The target is a bacterial purine catabolism regulatory protein.

Target sequence: MTACPLAGVAAAAAARAEVDRVFDSAQRHPGAIGQVTTVDEARTTVLLDEIVSQVAAQPRLVDPRVRALREQEPMLATTLQAFLDGFGDIGAIAQRLHVHPNTVRYRIRRVEKLLATSLDDPDDRLVLALALRATEV

Starting minibinder: SLLEEMKGLSEEGKAELIRLYAILMGLLAQIMPYFDQEDVLKALIAYYEAEGSPDSKEIIKELEKELAKVRAIENTLARQIDATEAQIAEVKAQ

Here is the predicted structure of the unmutated complex.
Amino acid sequence: MTACPLAGVAAAAAARAEVDRVFDSAQRHPGAIGQVTTVDEARTTVLLDEIVSQVAAQPRLVDPRVRALREQEPMLATTLQAFLDGFGDIGAIAQRLHVHPNTVRYRIRRVEKLLATSLDDPDDRLVLALALRATEV
Amino acid sequence: SLLEEMKGLSEEGKAELIRLYAILMGLLAQIMPYFDQEDVLKALIAYYEAEGSPDSKEIIKELEKELAKVRAIENTLARQIDATEAQIAEVKAQ
Repeated sequence: MTACPLAGVAAAAAARAEVDRVFDSAQRHPGAIGQVTTVDEARTTVLLDEIVSQVAAQPRLVDPRVRALREQEPMLATTLQAFLDGFGDIGAIAQRLHVHPNTVRYRIRRVEKLLATSLDDPDDRLVLALALRATEV
Repeated sequence: SLLEEMKGLSEEGKAELIRLYAILMGLLAQIMPYFDQEDVLKALIAYYEAEGSPDSKEIIKELEKELAKVRAIENTLARQIDATEAQIAEVKAQ
């Protein structure tokens, strides 16, 4: 169902109705700690998927520099997305991407130059993270 | 890990992969100080722009020439890094 707020919940407005049914069912069936955690994770996932879908549907909301990055430098785009999603943990990013930490540092420096940004402004990071998710294939 | 990347490669492929990673690490070591130099040059240019003294124009001009040299070196090293990464990907696809 939304199944558990998981993959099926990514779909549309029907997913909202399913989430409501799951939540009502969880309240009737104790075991609550695991179910509550699952419902909360699903709620966040559903909400984020809806926001990203709205951003993707309106091209003016997607930073055009991110589209250019996805098209021209896909490994840099993937690295930037991991950097933003992982709070800048170079070592964790390097492990996830199976590259040396200096490769990650190099790629982030290249991204900063291509986007003309330092990635220090939290609002810039948020806008970029949404654009990266909205252009993810 | 490097060990997992070498799984299934011929001995020639393993040797080539090790060689390419050594080249990549050397190139990364070369480019990082130039990134630092660029940051210093940009900070100096910003400082003299804010000072606005009559001598600042000529100092900024010389700093911008040096910045252009550093950027040219970075671009050359970046092309070599990108080419080396492409070669690594090619070896791993064999």

All structures and effects on binding described here come from computational predictions, not from measurements.

Is the binder predicted to bind the target better with F35W? No, worse. Phe35, in the binder's second helix, rests against the target's Tyr106 and Arg109 and makes a backbone hydrogen bond to that arginine. With tryptophan there, the binder cannot be placed reliably on the target. The side chain is still aromatic, so its larger double ring may simply be a poor fit. Phe35 stays.

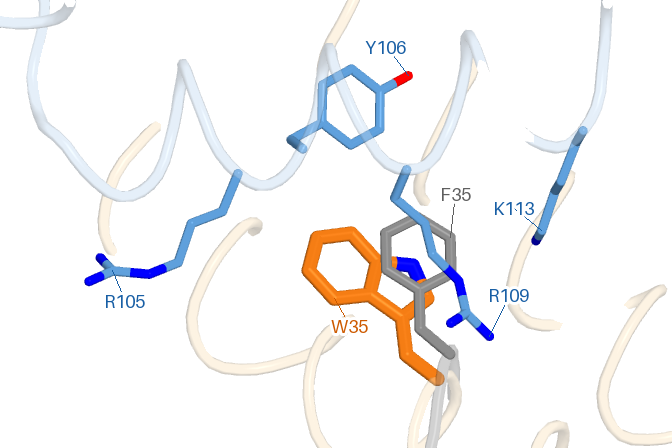
The F35W change near the target's Arg105, Tyr106, Arg109 and Lys113, with the old side chain in gray, the new one in orange and target residues in blue. In every panel, a dashed line is a polar contact in that particular model; some don't hold up in repeat predictions, and the text doesn't count them.

Are E38D and D82N together harmful or helpful to the modelled complex? Helpful, and by a wide margin. In the binder's second helix, Glu38 forms salt bridges with the target's Arg109 and Lys113, whereas the shorter Asp38 lies against Lys113 and pairs with it alone. In the third helix, Asp82 has a hydrogen bond to the target's Tyr106 and a salt bridge with Arg110, which neutral Asn82 trades for a hydrogen bond to the target's Glu73.

Other contacts move too. The binder's Phe35 now also reaches the target's Arg110 and Lys113, and the binder's Asp36 pairs with Arg109. Meanwhile the binder's Met32, Glu74 and Ala78 let go of the target's Asn102, Lys113 and Tyr106, respectively. A snugger fit around Phe35 may explain the gain, but neither change can take the credit alone. Both are carried forward in the best design so far.

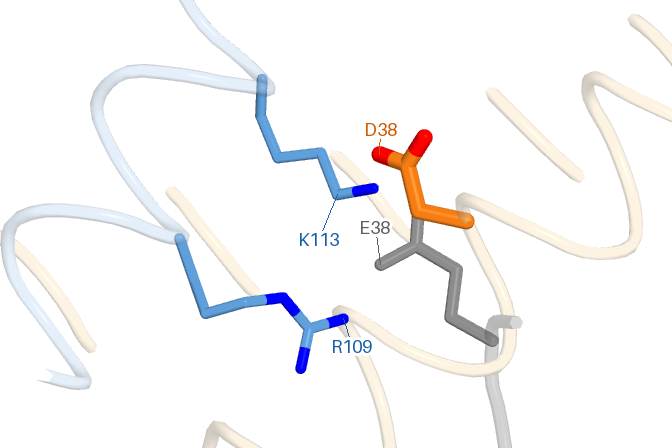
The E38D change, shown with the target's Arg109 and Lys113.

Does K92R strengthen how the binder holds onto the target? No, predicted binding stays roughly where it was. Lys92, in the binder's third helix, only grazes the target's His98, and arginine finds no lasting partner. Exchanging one positive side chain for another at the fringe of the interface seems to matter little, and Lys92 is kept.

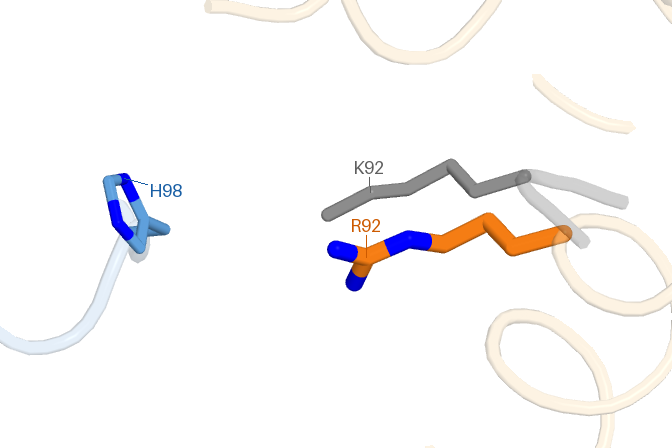
The K92R change, shown with the target's His98.

For binding to the target, is the D39Y variant an upgrade or a downgrade? A large downgrade, as predicted by the computation. Asp39, in the binder's second helix, forms salt bridges with the target's Arg109 and Lys113. Tyrosine removes the negative charge and adds a bulky ring, and no convincing bound arrangement emerges. Either lost attraction or crowding could be responsible. Asp39 remains.

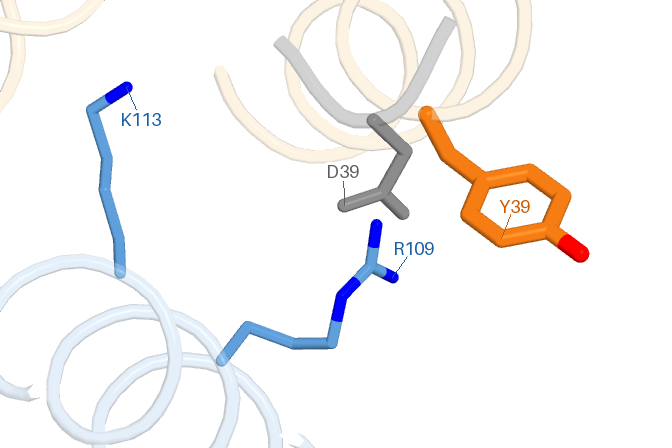
The D39Y change beside the target's Arg109 and Lys113.

How does the F35I variant compare with the best design so far? It is expected to underperform badly. The binder's Phe35 now touches the target's Tyr106, Arg109, Arg110 and Lys113, where a flat ring can lie against tyrosine and the long carbon stems of the basic residues. With isoleucine, the binder's position becomes uncertain. Isoleucine is hydrophobic too, but its short, branched shape probably cannot cover the same surface. The change is dropped.

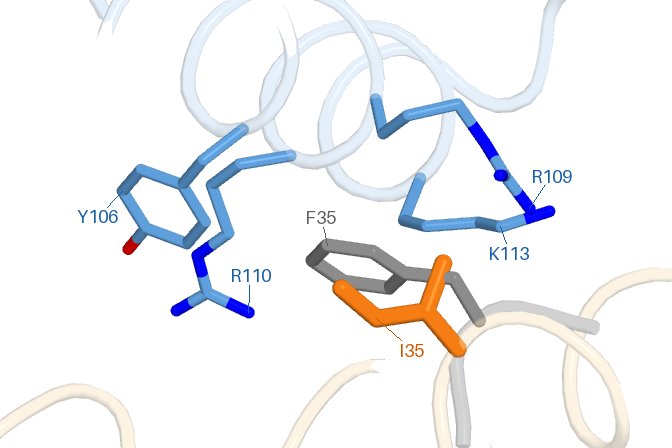
The F35I variant laid onto the earlier design's pose, with the target's Tyr106, Arg109, Arg110 and Lys113.

If we swap in F35Q, does the binder hold onto the target any differently? Yes, it is predicted to lose much of its hold. Glutamine puts a flexible, polar side chain where the binder's ring meets the target's Tyr106 and its basic neighbours, and the resulting complex is too uncertain to read contacts from. An amide can form hydrogen bonds, but that apparently does not replace a broad nonpolar face. Phe35 is retained.

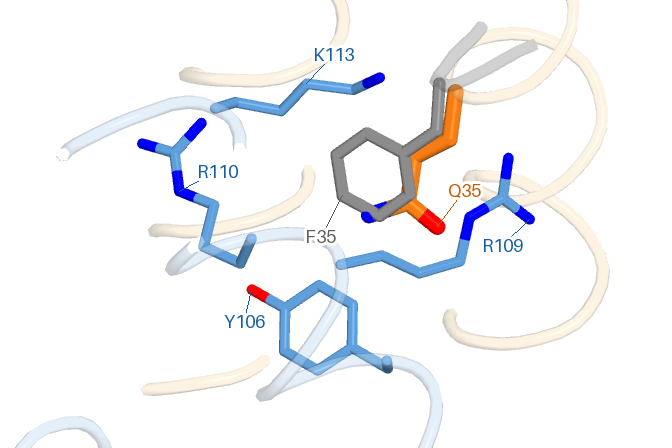
The F35Q change among the target's Tyr106, Arg109, Arg110 and Lys113.

Does the binder bind the target better with L28M? No, the prediction is about the same. Leu28, in the binder's second helix, sits against the target's Asn102 and Tyr106. Methionine keeps the tyrosine contact and touches Thr103 in place of Asn102. This looks like an even trade between hydrophobic side chains of similar size, and it is not adopted.

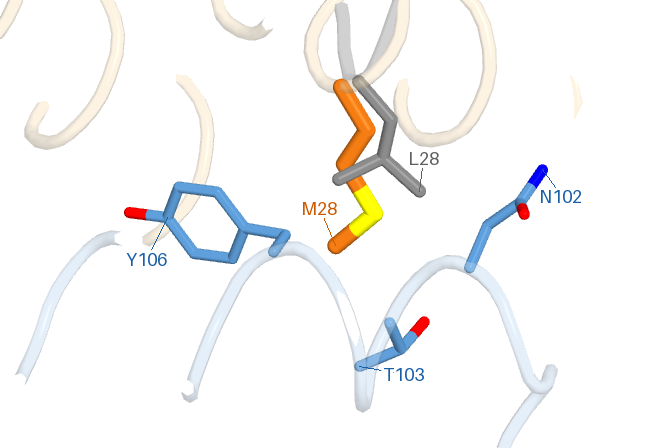
The L28M change, shown with the target's Asn102, Thr103 and Tyr106.

Is D39A harmful or helpful to the predicted complex? Very harmful. Alanine lacks the carboxylate that links the binder's Asp39 to the target's Arg109 and Lys113, and the binder no longer settles into a dependable position. Since small alanine and large tyrosine both fare poorly, the missing salt bridges are a likelier common cause than crowding. Asp39 stays.

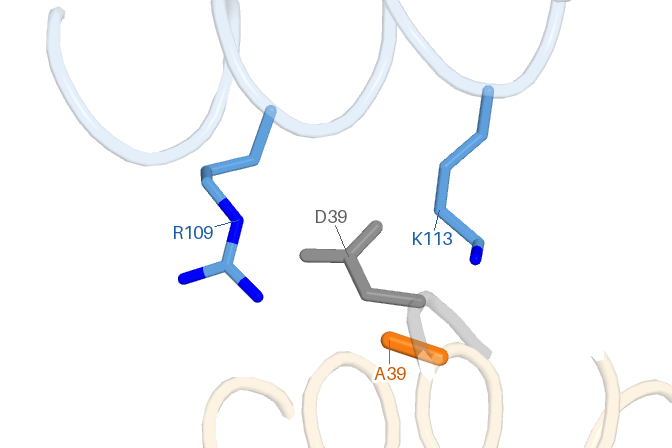
The D39A change beside the target's Arg109 and Lys113.

Does R71Q strengthen the binder's grip on the target? Yes, it strengthens predicted binding. Neither arginine nor glutamine at this position in the binder's third helix keeps up any contact with the target. The only new feature is that the binder's Lys42 comes close to the target's Lys113, a meeting of like charges, so the contacts do not explain the gain. Removing a positive charge might make the binder more compatible overall with this basic surface. Gln71 joins the best design so far.

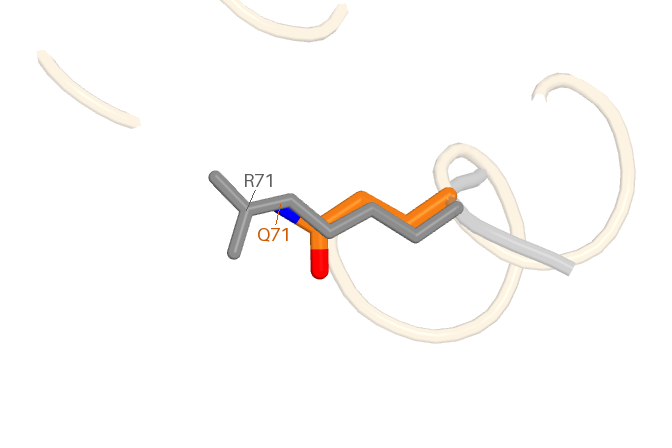
The R71Q change, with no target residue close enough to be drawn.

Is the F35L variant an upgrade or a downgrade for binding? A steep downgrade in the prediction. The binder's Leu35 still touches the target's Arg109 and Lys113 and makes backbone hydrogen bonds to both, but it misses Tyr106 and Arg110, which phenylalanine reaches. The binder's Met32 also parts from the target's Arg105, as does Ala78 from Arg110. Leucine seems to fill only part of the space the ring occupies, and Phe35 is kept.

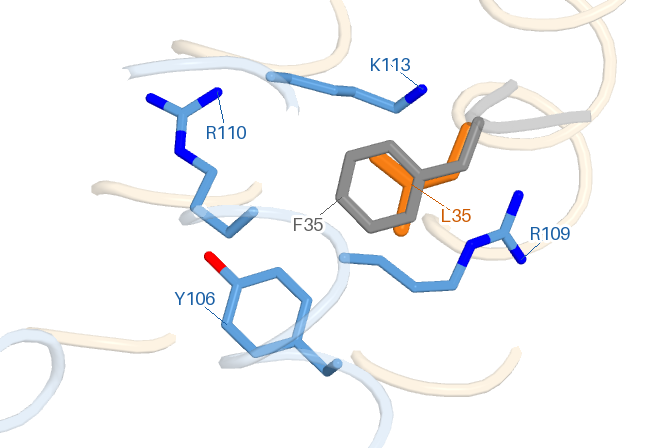
The F35L change among the target's Tyr106, Arg109, Arg110 and Lys113.

How does a variant with both N82D and E85Q compare with the best design so far? It is predicted to fall far short. Restoring the binder's Asp82 brings back the hydrogen bond to the target's Tyr106 and the salt bridge with Arg110, in place of the bond to Glu73. One turn along the helix, the binder's Glu85 has a salt bridge with the target's Arg107, whereas neutral Gln85 merely brushes Tyr106.

The binder also shifts. Its Met32 and Ala78 regain the target's Asn102 and Tyr106, respectively, while its Phe35 loses Arg110, Lys113 and the backbone hydrogen bond to Arg109. The lost salt bridge and the loosened ring could both contribute, and the effects of the two changes cannot be separated. Neither is kept.

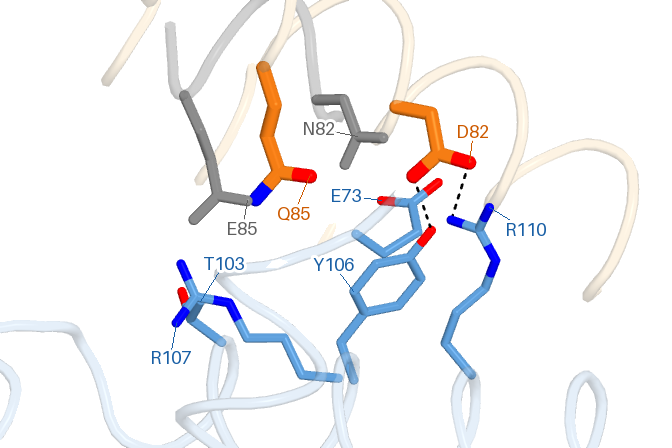
The N82D and E85Q changes, shown with the target's Glu73, Thr103, Tyr106, Arg107 and Arg110.

If we swap F35W into the best design so far, does the binder hold on any differently? Yes, its computed hold is much weaker. Phenylalanine at this binder position spans the target's Tyr106, Arg109, Arg110 and Lys113, while tryptophan again yields no trustworthy complex. With larger, aliphatic and polar replacements all faring worse, the site appears to favor both the size and the flat shape of Phe35, which stays.

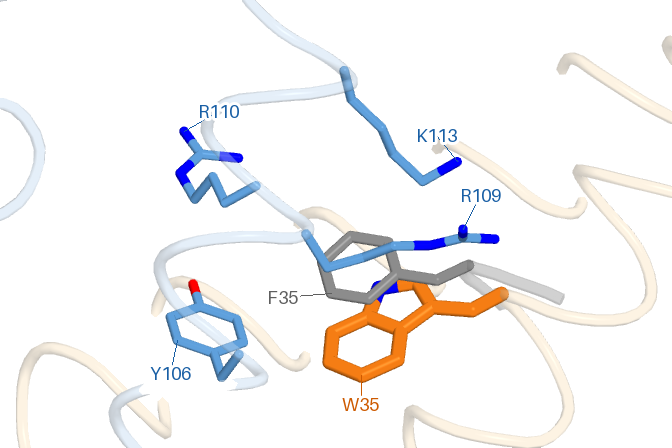
The F35W change among the target's Tyr106, Arg109, Arg110 and Lys113.

Is the binder expected to bind better with A78L? No, far worse. Ala78, in the binder's third helix, lies against the target's Arg110, and leucine touches Tyr106 as well. However, the binder's Phe35 loses its contact with Arg110, its Asn75 loses a hydrogen bond to the same arginine, and its Asn82 no longer bonds to the target's Glu73. The extra bulk probably gains a local contact by disturbing the fit around it. Ala78 remains.

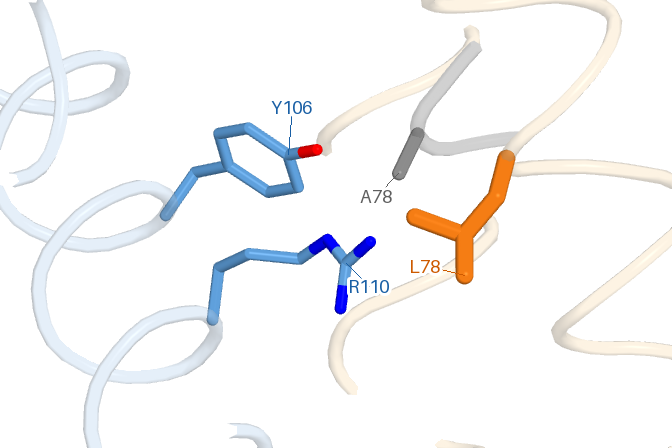
The A78L change beside the target's Tyr106 and Arg110.

Is combining D38S with N82R harmful or helpful to the complex? Strongly harmful, by prediction. Serine removes the charge that pairs the binder's Asp38 with the target's Lys113, and arginine replaces the binder amide that bonds to the target's Glu73. Arginine could in principle pair with that glutamate, but no reliable placement is found. Both changes make the binder more positive opposite a basic surface, a plausible cost that cannot be assigned to either alone. Both are discarded.

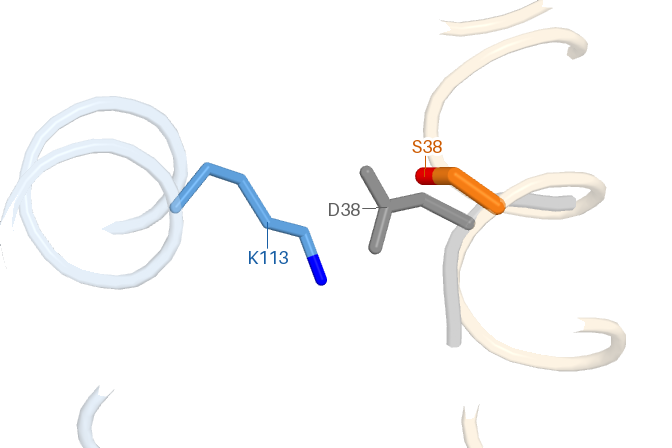
The D38S change, with the variant laid onto the earlier design's pose beside the target's Lys113.

Does L28I strengthen how the binder holds onto the target? Yes, modelled binding gets stronger. In the best design so far, the binder's Leu28 touches the target's Asn102, Thr103 and Tyr106, and isoleucine touches the same residues. One turn away, the binder's Met32 gains a contact with the target's Arg109. Isoleucine branches closer to the backbone than leucine or methionine, which may seat this stretch of helix more snugly. Ile28 is carried forward.

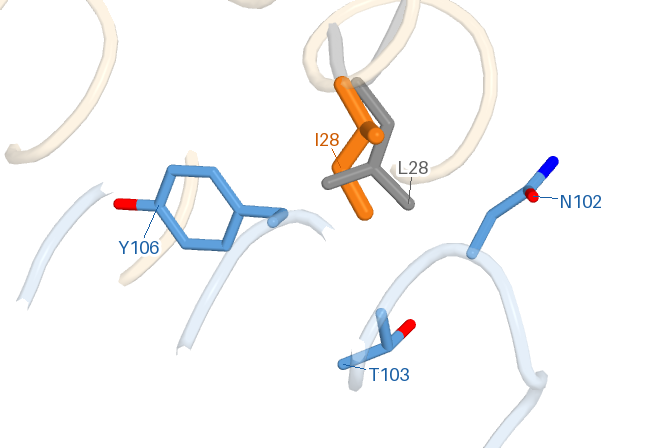
The L28I change, shown with the target's Asn102, Thr103 and Tyr106.

For predicted binding, is the N82K variant an upgrade or a downgrade? A major downgrade. The binder's Asn82 forms a hydrogen bond with the target's Glu73, and lysine might seem a natural partner for that acid. Yet with lysine it is unclear where the binder sits. The target's Arg107 and Arg110 are also in this region, so a long, positive side chain may meet more repulsion than attraction. Asn82 is kept.

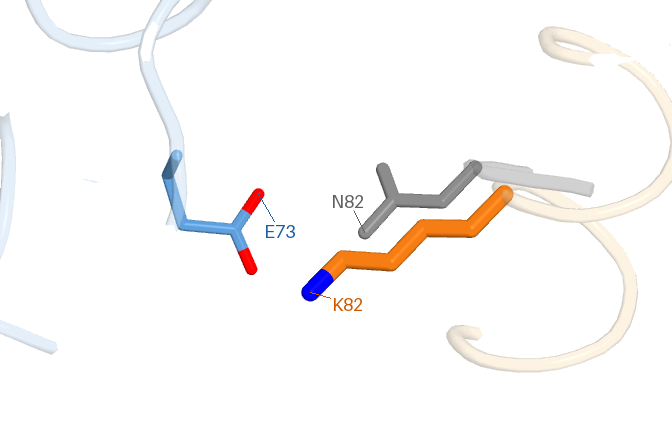
The N82K variant laid onto the earlier design's pose, with the target's Glu73.

How does the E85A variant measure up against the best design so far? It is expected to do much worse. The binder's Glu85 leans on the target's Met75 and forms a salt bridge with Arg107. Alanine has neither the reach nor the charge for this, and the complex becomes poorly defined. Glu85 therefore looks like an anchor for the third helix, consistent with the earlier variant containing E85Q, and it stays.

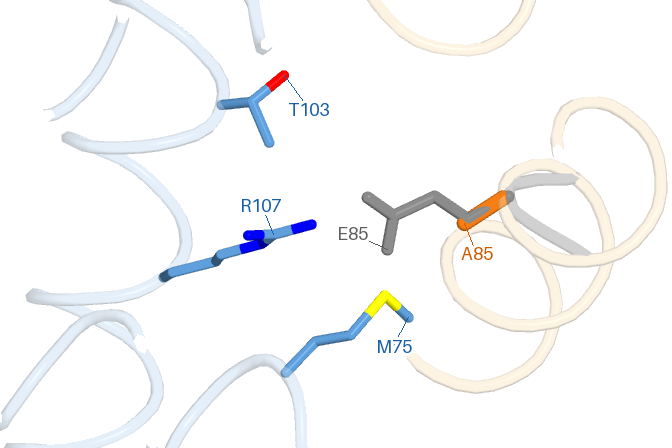
The E85A variant laid onto the earlier design's pose, with the target's Met75, Thr103 and Arg107.

If we swap in E5Y and D39N, does the binder hold onto the target any differently? Yes, its predicted hold weakens. Glu5, in the binder's first helix, only skims the target's His98, and tyrosine makes no persistent contact. The binder's Asn39 offers a hydrogen bond to the target's Lys113 in place of aspartate's salt bridges with Arg109 and Lys113, and Phe35 loses its backbone hydrogen bond to Arg109. The other variants at position 39 make the lost charge there the likelier cause, though E5Y may contribute. Neither change is adopted.

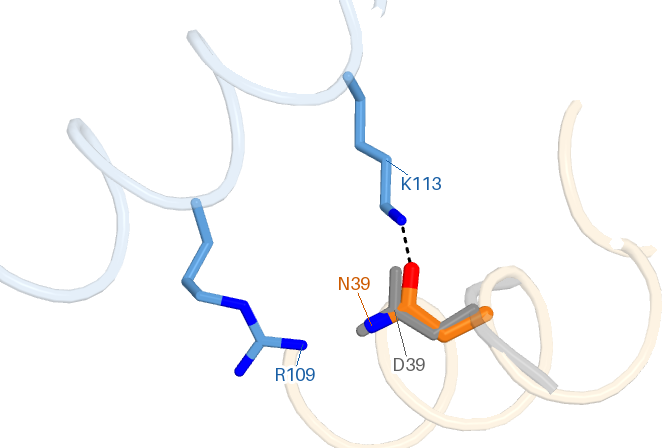
The D39N change beside the target's Arg109 and Lys113.

The best design overall carries L28I, E38D, R71Q and D82N. It is predicted to bind far better than the starting design, and its interface is modelled with confidence.

Final sequence: SLLEEMKGLSEEGKAELIRLYAILMGLIAQIMPYFDQDDVLKALIAYYEAEGSPDSKEIIKELEKELAKVQAIENTLARQINATEAQIAEVKAQ

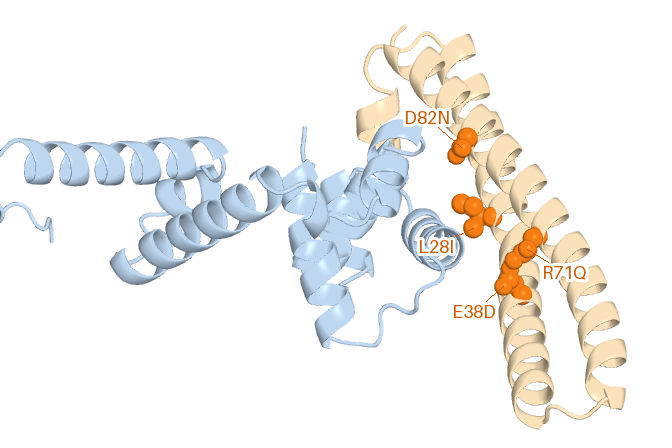
The whole final complex, with the target in pale blue, the binder in pale orange and the side chains that differ from the start as orange spheres.

The predictions favor a binder that lays hydrophobic side chains around the target's Tyr106 and meets the nearby basic residues with acids. On the binder's second helix, position 35 needs phenylalanine, which beats tryptophan, isoleucine, leucine and glutamine, and position 28 does best with isoleucine. The binder's Ile31, Met32 and Ile81 also surround Tyr106, and its Met25 meets the target's His100, though these positions are untested. Among the binder's acids, the evidence is clearest for Asp39, facing the target's Arg109 and Lys113, and for Glu85, facing Arg107. Asp36 adds a salt bridge, while short, acidic Asp38 and neutral Asn82 are favored as a pair. Away from the contacts, glutamine is preferred to arginine at binder position 71.

The predictions argue against replacing the binder's Phe35, removing the acid at 39 or 85, putting a residue as bulky as leucine at 78, or placing a long, positive side chain at 82.